A binder at this site on TusB, a sulfurtransferase complex subunit from Rheinheimera, has two kinds of chemistry to satisfy. A leucine-rich helix presents a greasy surface with polar groups at its rim, while a neighbouring strand presents backbone groups that can pair through hydrogen bonds. Our binder is a nanobody of 118 residues. Every structure and binding effect described here is computed, not measured.

Target sequence: MQNIHFPLLLVYAGSDELLALPDLSALLQFLAQPQLLVYGADTLIDSAGLQWNLDAEHRLSETGRIWSLHELTLLVQRHFFAQDQCCASKIAAADIPALISLVQQDAEANA

Starting nanobody: QVQLQESGGGLVQAGGSLRLSCAASGSTFGVNGYGWYRQAPGKEREFVAAIAIKGVALYADSVKGRFTISRDNAKNTVYLQMNSLKPEDTAVYYCAVIRSGSDGNEYWGQGTQVTVSS

Computed backbone of the complex, before any changes:
Amino acid sequence: MQNIHFPLLLVYAGSDELLALPDLSALLQFLAQPQLLVYGADTLIDSAGLQWNLDAEHRLSETGRIWSLHELTLLVQRHFFAQDQCCASKIAAADIPALISLVQQDAEANA
Amino acid sequence: QVQLQESGGGLVQAGGSLRLSCAASGSTFGVNGYGWYRQAPGKEREFVAAIAIKGVALYADSVKGRFTISRDNAKNTVYLQMNSLKPEDTAVYYCAVIRSGSDGNEYWGQGTQVTVSS
Repeated sequence: MQNIHFPLLLVYAGSDELLALPDLSALLQFLAQPQLLVYGADTLIDSAGLQWNLDAEHRLSETGRIWSLHELTLLVQRHFFAQDQCCASKIAAADIPALISLVQQDAEANA
Repeated sequence: QVQLQESGGGLVQAGGSLRLSCAASGSTFGVNGYGWYRQAPGKEREFVAAIAIKGVALYADSVKGRFTISRDNAKNTVYLQMNSLKPEDTAVYYCAVIRSGSDGNEYWGQGTQVTVSS
């Protein structure tokens, strides 16, 4: 089994909402809180573009889906568009970790 | 600084069990998460299990259902109970502190060897 690469994006099924998880400590803290996760539907995308499933027994497994920077950029643009961010279509980053960091920075600014 | 000491490794037949211990000293045990990683010769170190401050656990798919991570805050010790051991579990097992901002988990113990014979 490959190691999961941080930072991660948590993708809520049926929603444009994303959550950035910068490290394993953040993932553990997230899991330790009351959760509204839909196990089997909500997914994680890591910094190598790999999609992971987290089941109700807290098992991480690869789904086999691989995301490109382009695909993730579109996902992140939809996230910002849903928050009424102007110029969401111009959001881009040099690589996947930098793209995920934009989601994290936005969440911290609005916290 | 936190100091970590792993113990409990050894040689065991396939299907057997071992319990690894990780004693933490030097800093406040109860404010950290902890994890177990393993590395077989010629392979990259891989995630095995982690436990949060409040006891929530996370497992690699390869060990779920066979391994259990736990912590005893009174003894400043993290455990890895390993059941139904397989030859592919053969590795050096490392305990690590899991804290915010650490992608590489800056603090590791010296490791304990687990060898599972077929």

Numbering runs sequentially along each chain and follows no antibody scheme. At the start, the backbones of binder A57, Y59 and D61 hydrogen-bond to the target strand at H58 and L60. The target helix meets binder A50, V56 and L58 from CDR2, along with I98 from CDR3. Each mutant is made from, and compared with, the best design so far, which we call the parent.

## Mutant 1: Y59W

Under Y59W, predicted binding is essentially unaffected. This CDR2 residue pairs backbone to backbone with target H58 and L60, and tryptophan keeps that pairing while also resting against H58. Main-chain bonds need no particular side chain, which may explain the tolerance. The parent keeps its tyrosine.

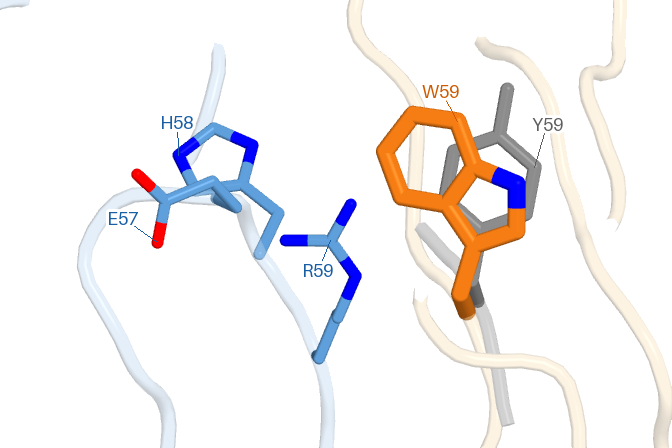
Y59W beside target E57, H58 and R59, with the old side chain in gray, the new one in orange and target residues in blue. Dashes in these pictures mark polar contacts in a single prediction; the text follows the consensus of the predictions, so the two can differ.

## Mutant 2: L58R

Following L58R, predicted binding is sharply reduced. In the parent, this CDR2 leucine bridges helix and strand by touching target L27, L28, H58 and L60. The mutant cannot be placed reliably on the target, so its contacts are unknown. A likely cause is the loss of a well-fitted leucine, compounded by the cost of burying a charge among nonpolar groups.

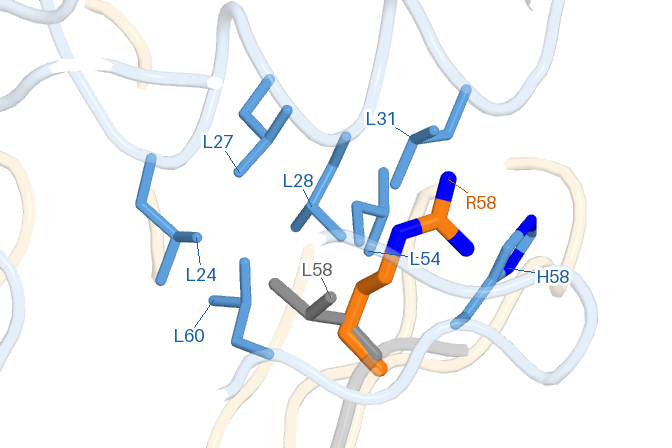
L58R, laid onto the parent's pose, with target L24, L27, L28, L31, L54, H58 and L60.

## Mutant 3: L58M/R99S

Computed affinity after L58M/R99S falls far below the parent's, and again no dependable binding geometry emerges. Binder R99, in CDR3, only grazes target D23 and S25, so suspicion falls on the more embedded position 58. Methionine is nonpolar but unbranched and flexible, suggesting that shape matters there too, although the paired swaps prevent a firm assignment.

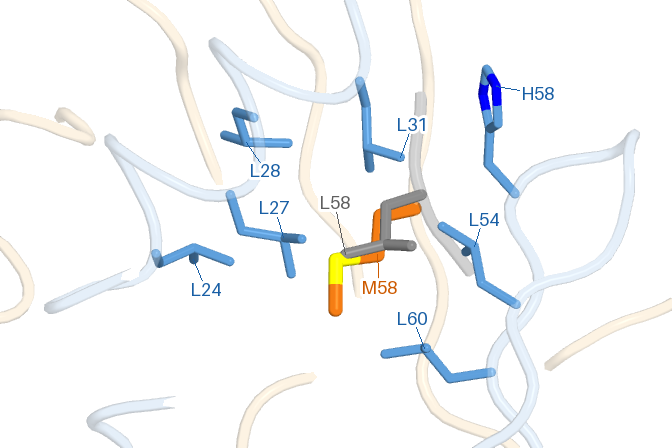
L58M among target L24, L27, L28, L31, L54, H58 and L60.

## Mutant 4: F29S/I98V

Set against the parent, F29S/I98V is predicted to bind better. Binder position 29, in CDR1, has no lasting contact with the target before or after. In CDR3, valine covers target L24, S25 and L28 as isoleucine does, with one carbon fewer. Elsewhere, binder N32 gains a hydrogen bond to target S25.

The smaller side chains may let the loops settle differently against the helix, but we cannot credit either swap alone. Both go forward in the new parent.

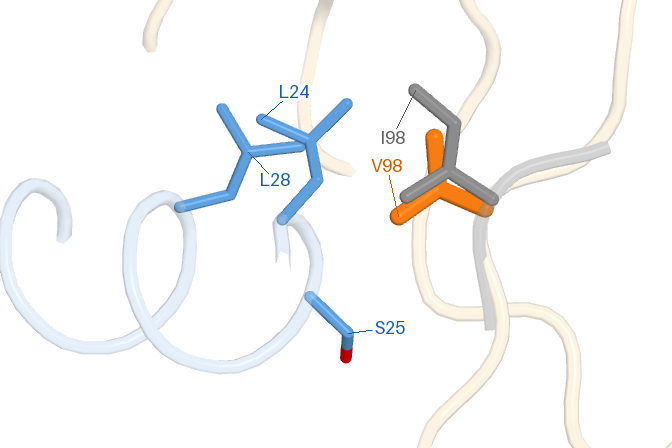
I98V with target L24, S25 and L28.

## Mutant 5: A57L/Y59W

A57L/Y59W is a probable impairment to modelled binding. Both CDR2 positions keep their backbone bonds to the target strand, W59 now leans on target R59, and binder A52 gains contact with target L28. These contacts do not explain the loss. Since Y59W alone is neutral in the earlier parent, A57L is the likelier culprit, though it is never tested separately.

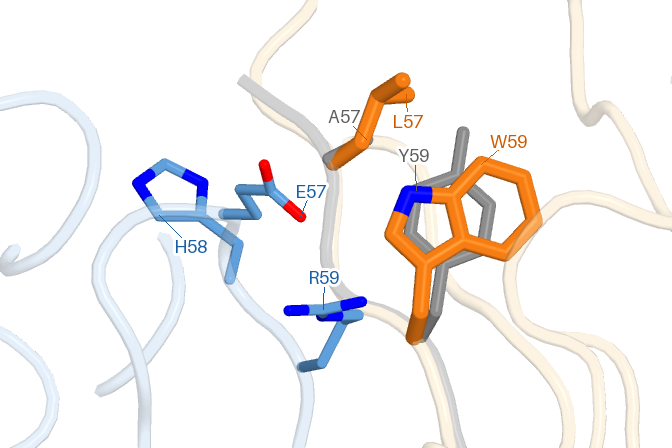
A57L and Y59W alongside target E57, H58 and R59.

## Mutant 6: V98L

The binder with V98L is predicted to underperform the parent. Valine in this CDR3 position touches target L24, S25 and L28, whereas leucine retains only L24. New contacts appear elsewhere (binder N32, F47 and K54 with target Q29, L24 and A32, respectively) without making up the difference. Valine and isoleucine both branch at the first side-chain carbon, and that shape may suit the helix better than leucine's more distant fork.

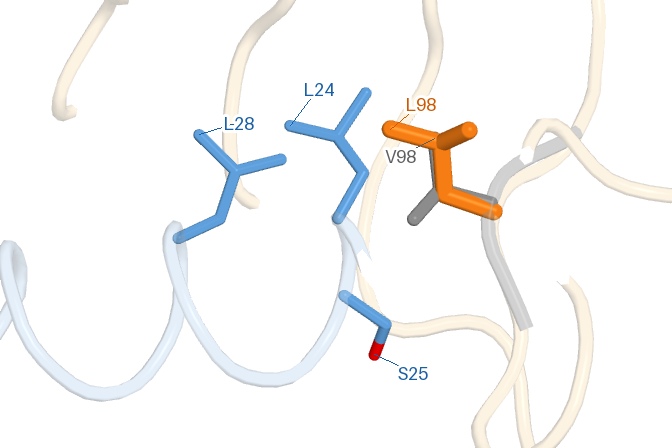
V98L with target L24, S25 and L28.

## Mutant 7: A52S

Under A52S, computed binding is about the same. Alanine at this CDR2 position only brushes target L28, while serine sits more fully against it. A hydroxyl has little to offer a leucine, which may be why the added contact brings no clear benefit. Alanine stays.

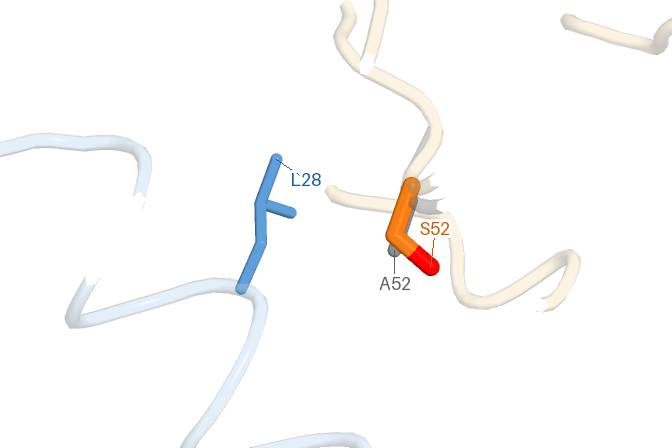
A52S next to target L28.

## Mutant 8: R99K

Following R99K, predicted binding is practically unaltered. Both side chains are long and positively charged, and both make only glancing contact with target D23 and S25. This CDR3 position appears not to depend on arginine's particular head group, and the parent is retained.

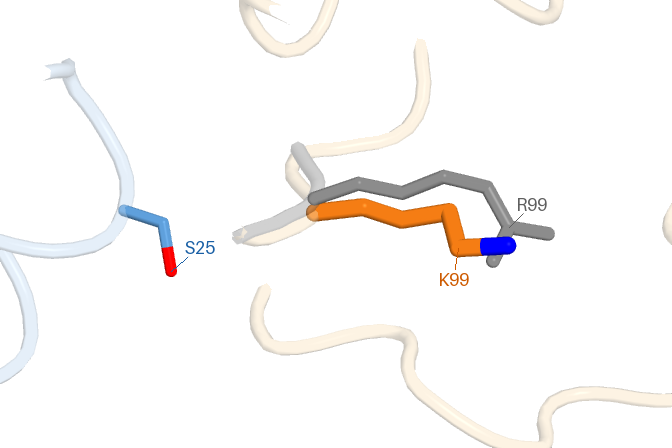
R99K near target S25.

## Mutant 9: A50M/V56W

Relative to the parent, predicted affinity drops steeply with A50M/V56W. In the parent's CDR2, A50 lies against target L28, and V56 against target L31 and A32. The mutant yields no trustworthy arrangement of the complex. Enlarging two small residues that already touch the helix plausibly crowds it, but this pair cannot tell us each swap's share.

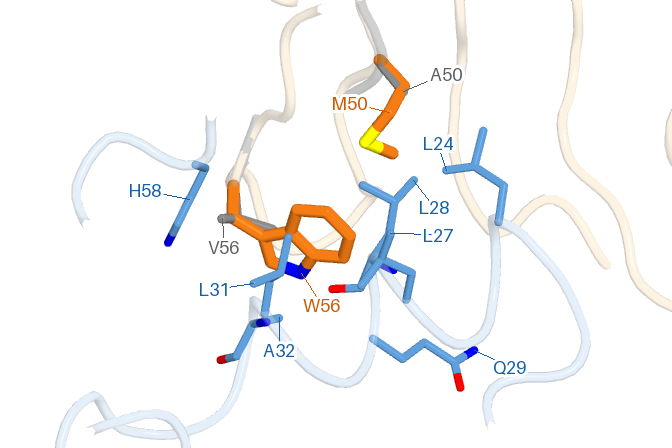
A50M/V56W, laid onto the parent's pose, with target L24, L27, L28, Q29, L31, A32 and H58.

## Mutant 10: N32D

Ranked against the parent, N32D comes out ahead in predicted binding. Both asparagine and aspartate at this CDR1 position touch target S25 and hydrogen-bond to it, and binder A52 now also settles against target L28.

Aspartate has nearly the same shape as asparagine, but its charged carboxylate is generally a stronger hydrogen-bond acceptor than an amide. A better bond to the serine is therefore a reasonable inference. N32D joins F29S/I98V in the new parent.

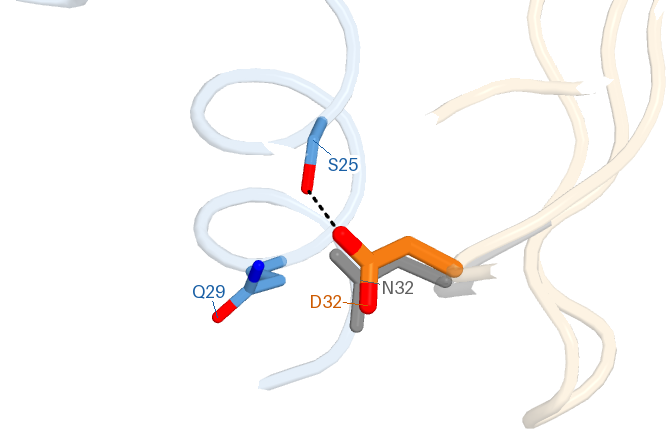
N32D with target S25 and Q29.

## Mutant 11: V56W

V56W on its own is a probable impairment to computed binding, and a large one. Valine at this CDR2 position meets target L31 and A32, while tryptophan keeps A32 but trades L31 for target H58. The broad ring seems unable to occupy valine's place on the helix. This swap could thus account for the loss in mutant 9, leaving the effect of A50M unknown.

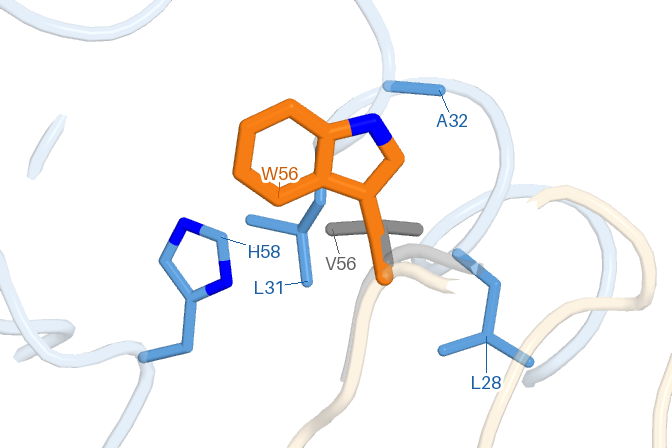
V56W with target L28, L31, A32 and H58.

## Mutant 12: G30S

The binder with G30S is expected to match the parent. Neither residue at this CDR1 position makes persistent contact with the target, and the loop apparently accommodates a small side chain. The swap is not carried forward.

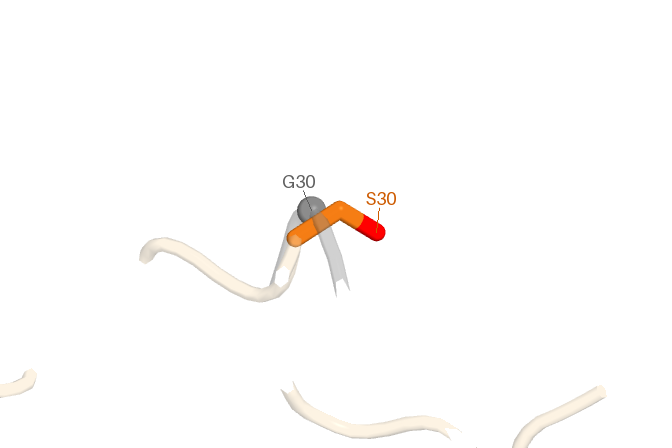
G30S, with no target residue close enough to be drawn.

## Mutant 13: S100Y

Under S100Y, predicted binding is worse. Serine and tyrosine alike only skim target D23 and S25, so the contacts offer no explanation. One possibility is that serine supports a CDR3 conformation that positions its binder neighbours, V98 on the helix and G101 at target D23.

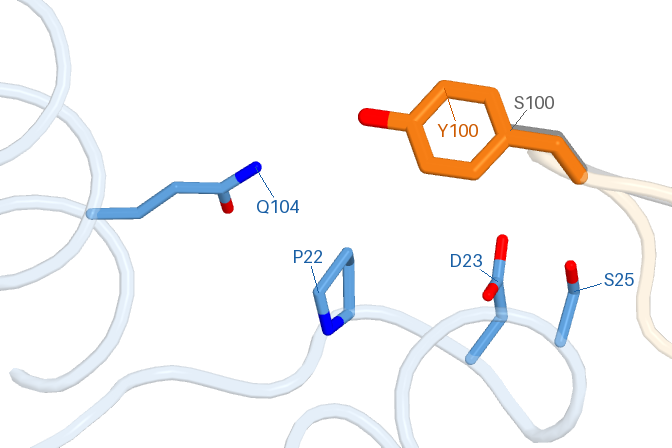
S100Y near target P22, D23, S25 and Q104.

## Mutant 14: D32Y/V56E

Following D32Y/V56E, modelled binding is greatly reduced. In CDR1, tyrosine lies against target S25 and Q29 but lacks aspartate's hydrogen bond to S25. In CDR2, glutamate still reaches target L31 and A32, now bringing a charge to that nonpolar patch. Binder L58 also loses contact with target L27. Either swap could plausibly do harm, and their effects cannot be separated.

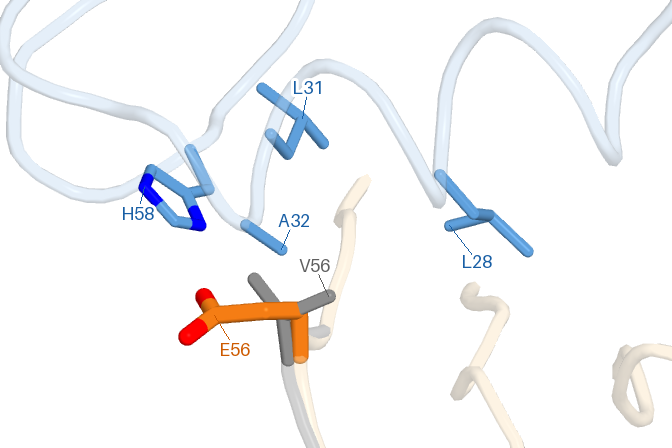
V56E with target L28, L31, A32 and H58.

## Mutant 15: S100L

With the parent as reference, computed affinity decreases heavily after S100L. The parent's CDR3 serine hardly meets target D23 and S25, yet leucine leaves the binder without a reliable placement. Size alone is an unlikely reason, because the larger tyrosine costs less. The loop may prefer a residue that is both small and polar.

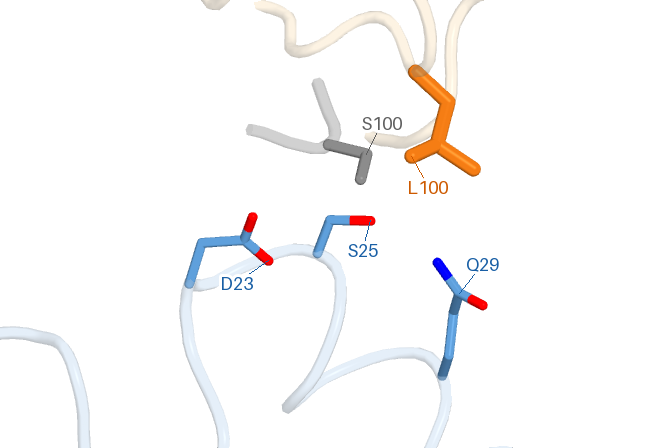
S100L, laid onto the parent's pose, with target D23, S25 and Q29.

## Mutant 16: V98F/S100N

In predicted binding, V98F/S100N stands far behind the parent. Phenylalanine at binder position 98 keeps target L24 but loses S25 and L28, just as leucine does. Further along CDR3, asparagine remains as marginal to target D23 and S25 as serine is. The lost helix contacts fit a preference for early branching at 98, but position 100 is also sensitive, so both swaps may contribute.

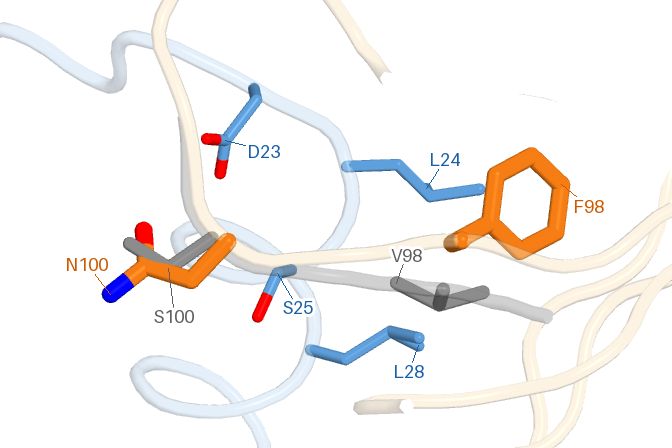
V98F/S100N with target D23, L24, S25 and L28.

## The final design and what the site asks for

The best design is mutant 10, which carries F29S/N32D/I98V. It is predicted to bind far better than the starting nanobody, with moderate confidence in the modelled interface.

Final nanobody: QVQLQESGGGLVQAGGSLRLSCAASGSTSGVDGYGWYRQAPGKEREFVAAIAIKGVALYADSVKGRFTISRDNAKNTVYLQMNSLKPEDTAVYYCAVVRSGSDGNEYWGQGTQVTVSS

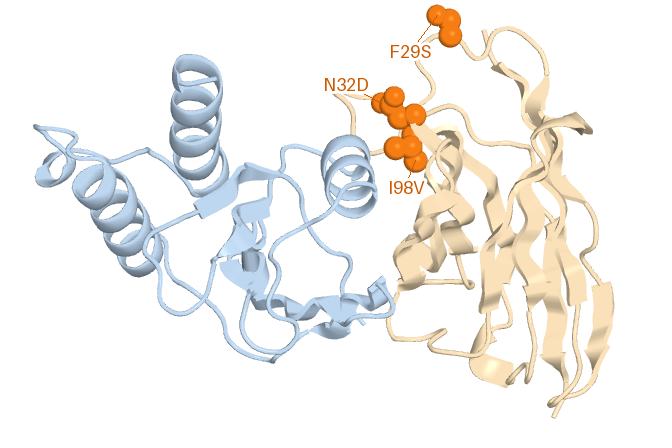
The whole final complex, with the target in pale blue, the binder in pale orange and the side chains changed by F29S/N32D/I98V as orange spheres.

Much of the polar recognition in this model uses the binder's main chain. Binder A57, Y59 and D61 bond to the target strand at H58 and L60, framework R45 and F47 to target N3, and binder G101 to target D23. At the edge, binder S62 and K64 touch target M1 and R59, respectively.

For the nonpolar surface, the predictions favor modestly sized aliphatic side chains. They favor leucine at binder position 58, against target L27 and L60, and valine at 56, against target L31 and A32. Binder position 98 does best in the designs with valine, covering target L24, S25 and L28, while the small binder residues A50 and A52 also meet target L28. At the polar rim, the predictions favor aspartate at binder position 32 as a partner for target S25, and serine at binder position 100 despite its slight contact.

The swaps to avoid, by these predictions, are arginine at binder position 58, tryptophan at 56, leucine at 98, and leucine or tyrosine at 100. L58M, A57L, V56E, D32Y and V98F are suspect too, though each is seen only in a pair. The binder tolerates Y59W, A52S, R99K and G30S without clear gain. Overall, the modelled site rewards a close match of shape and polarity more than added bulk.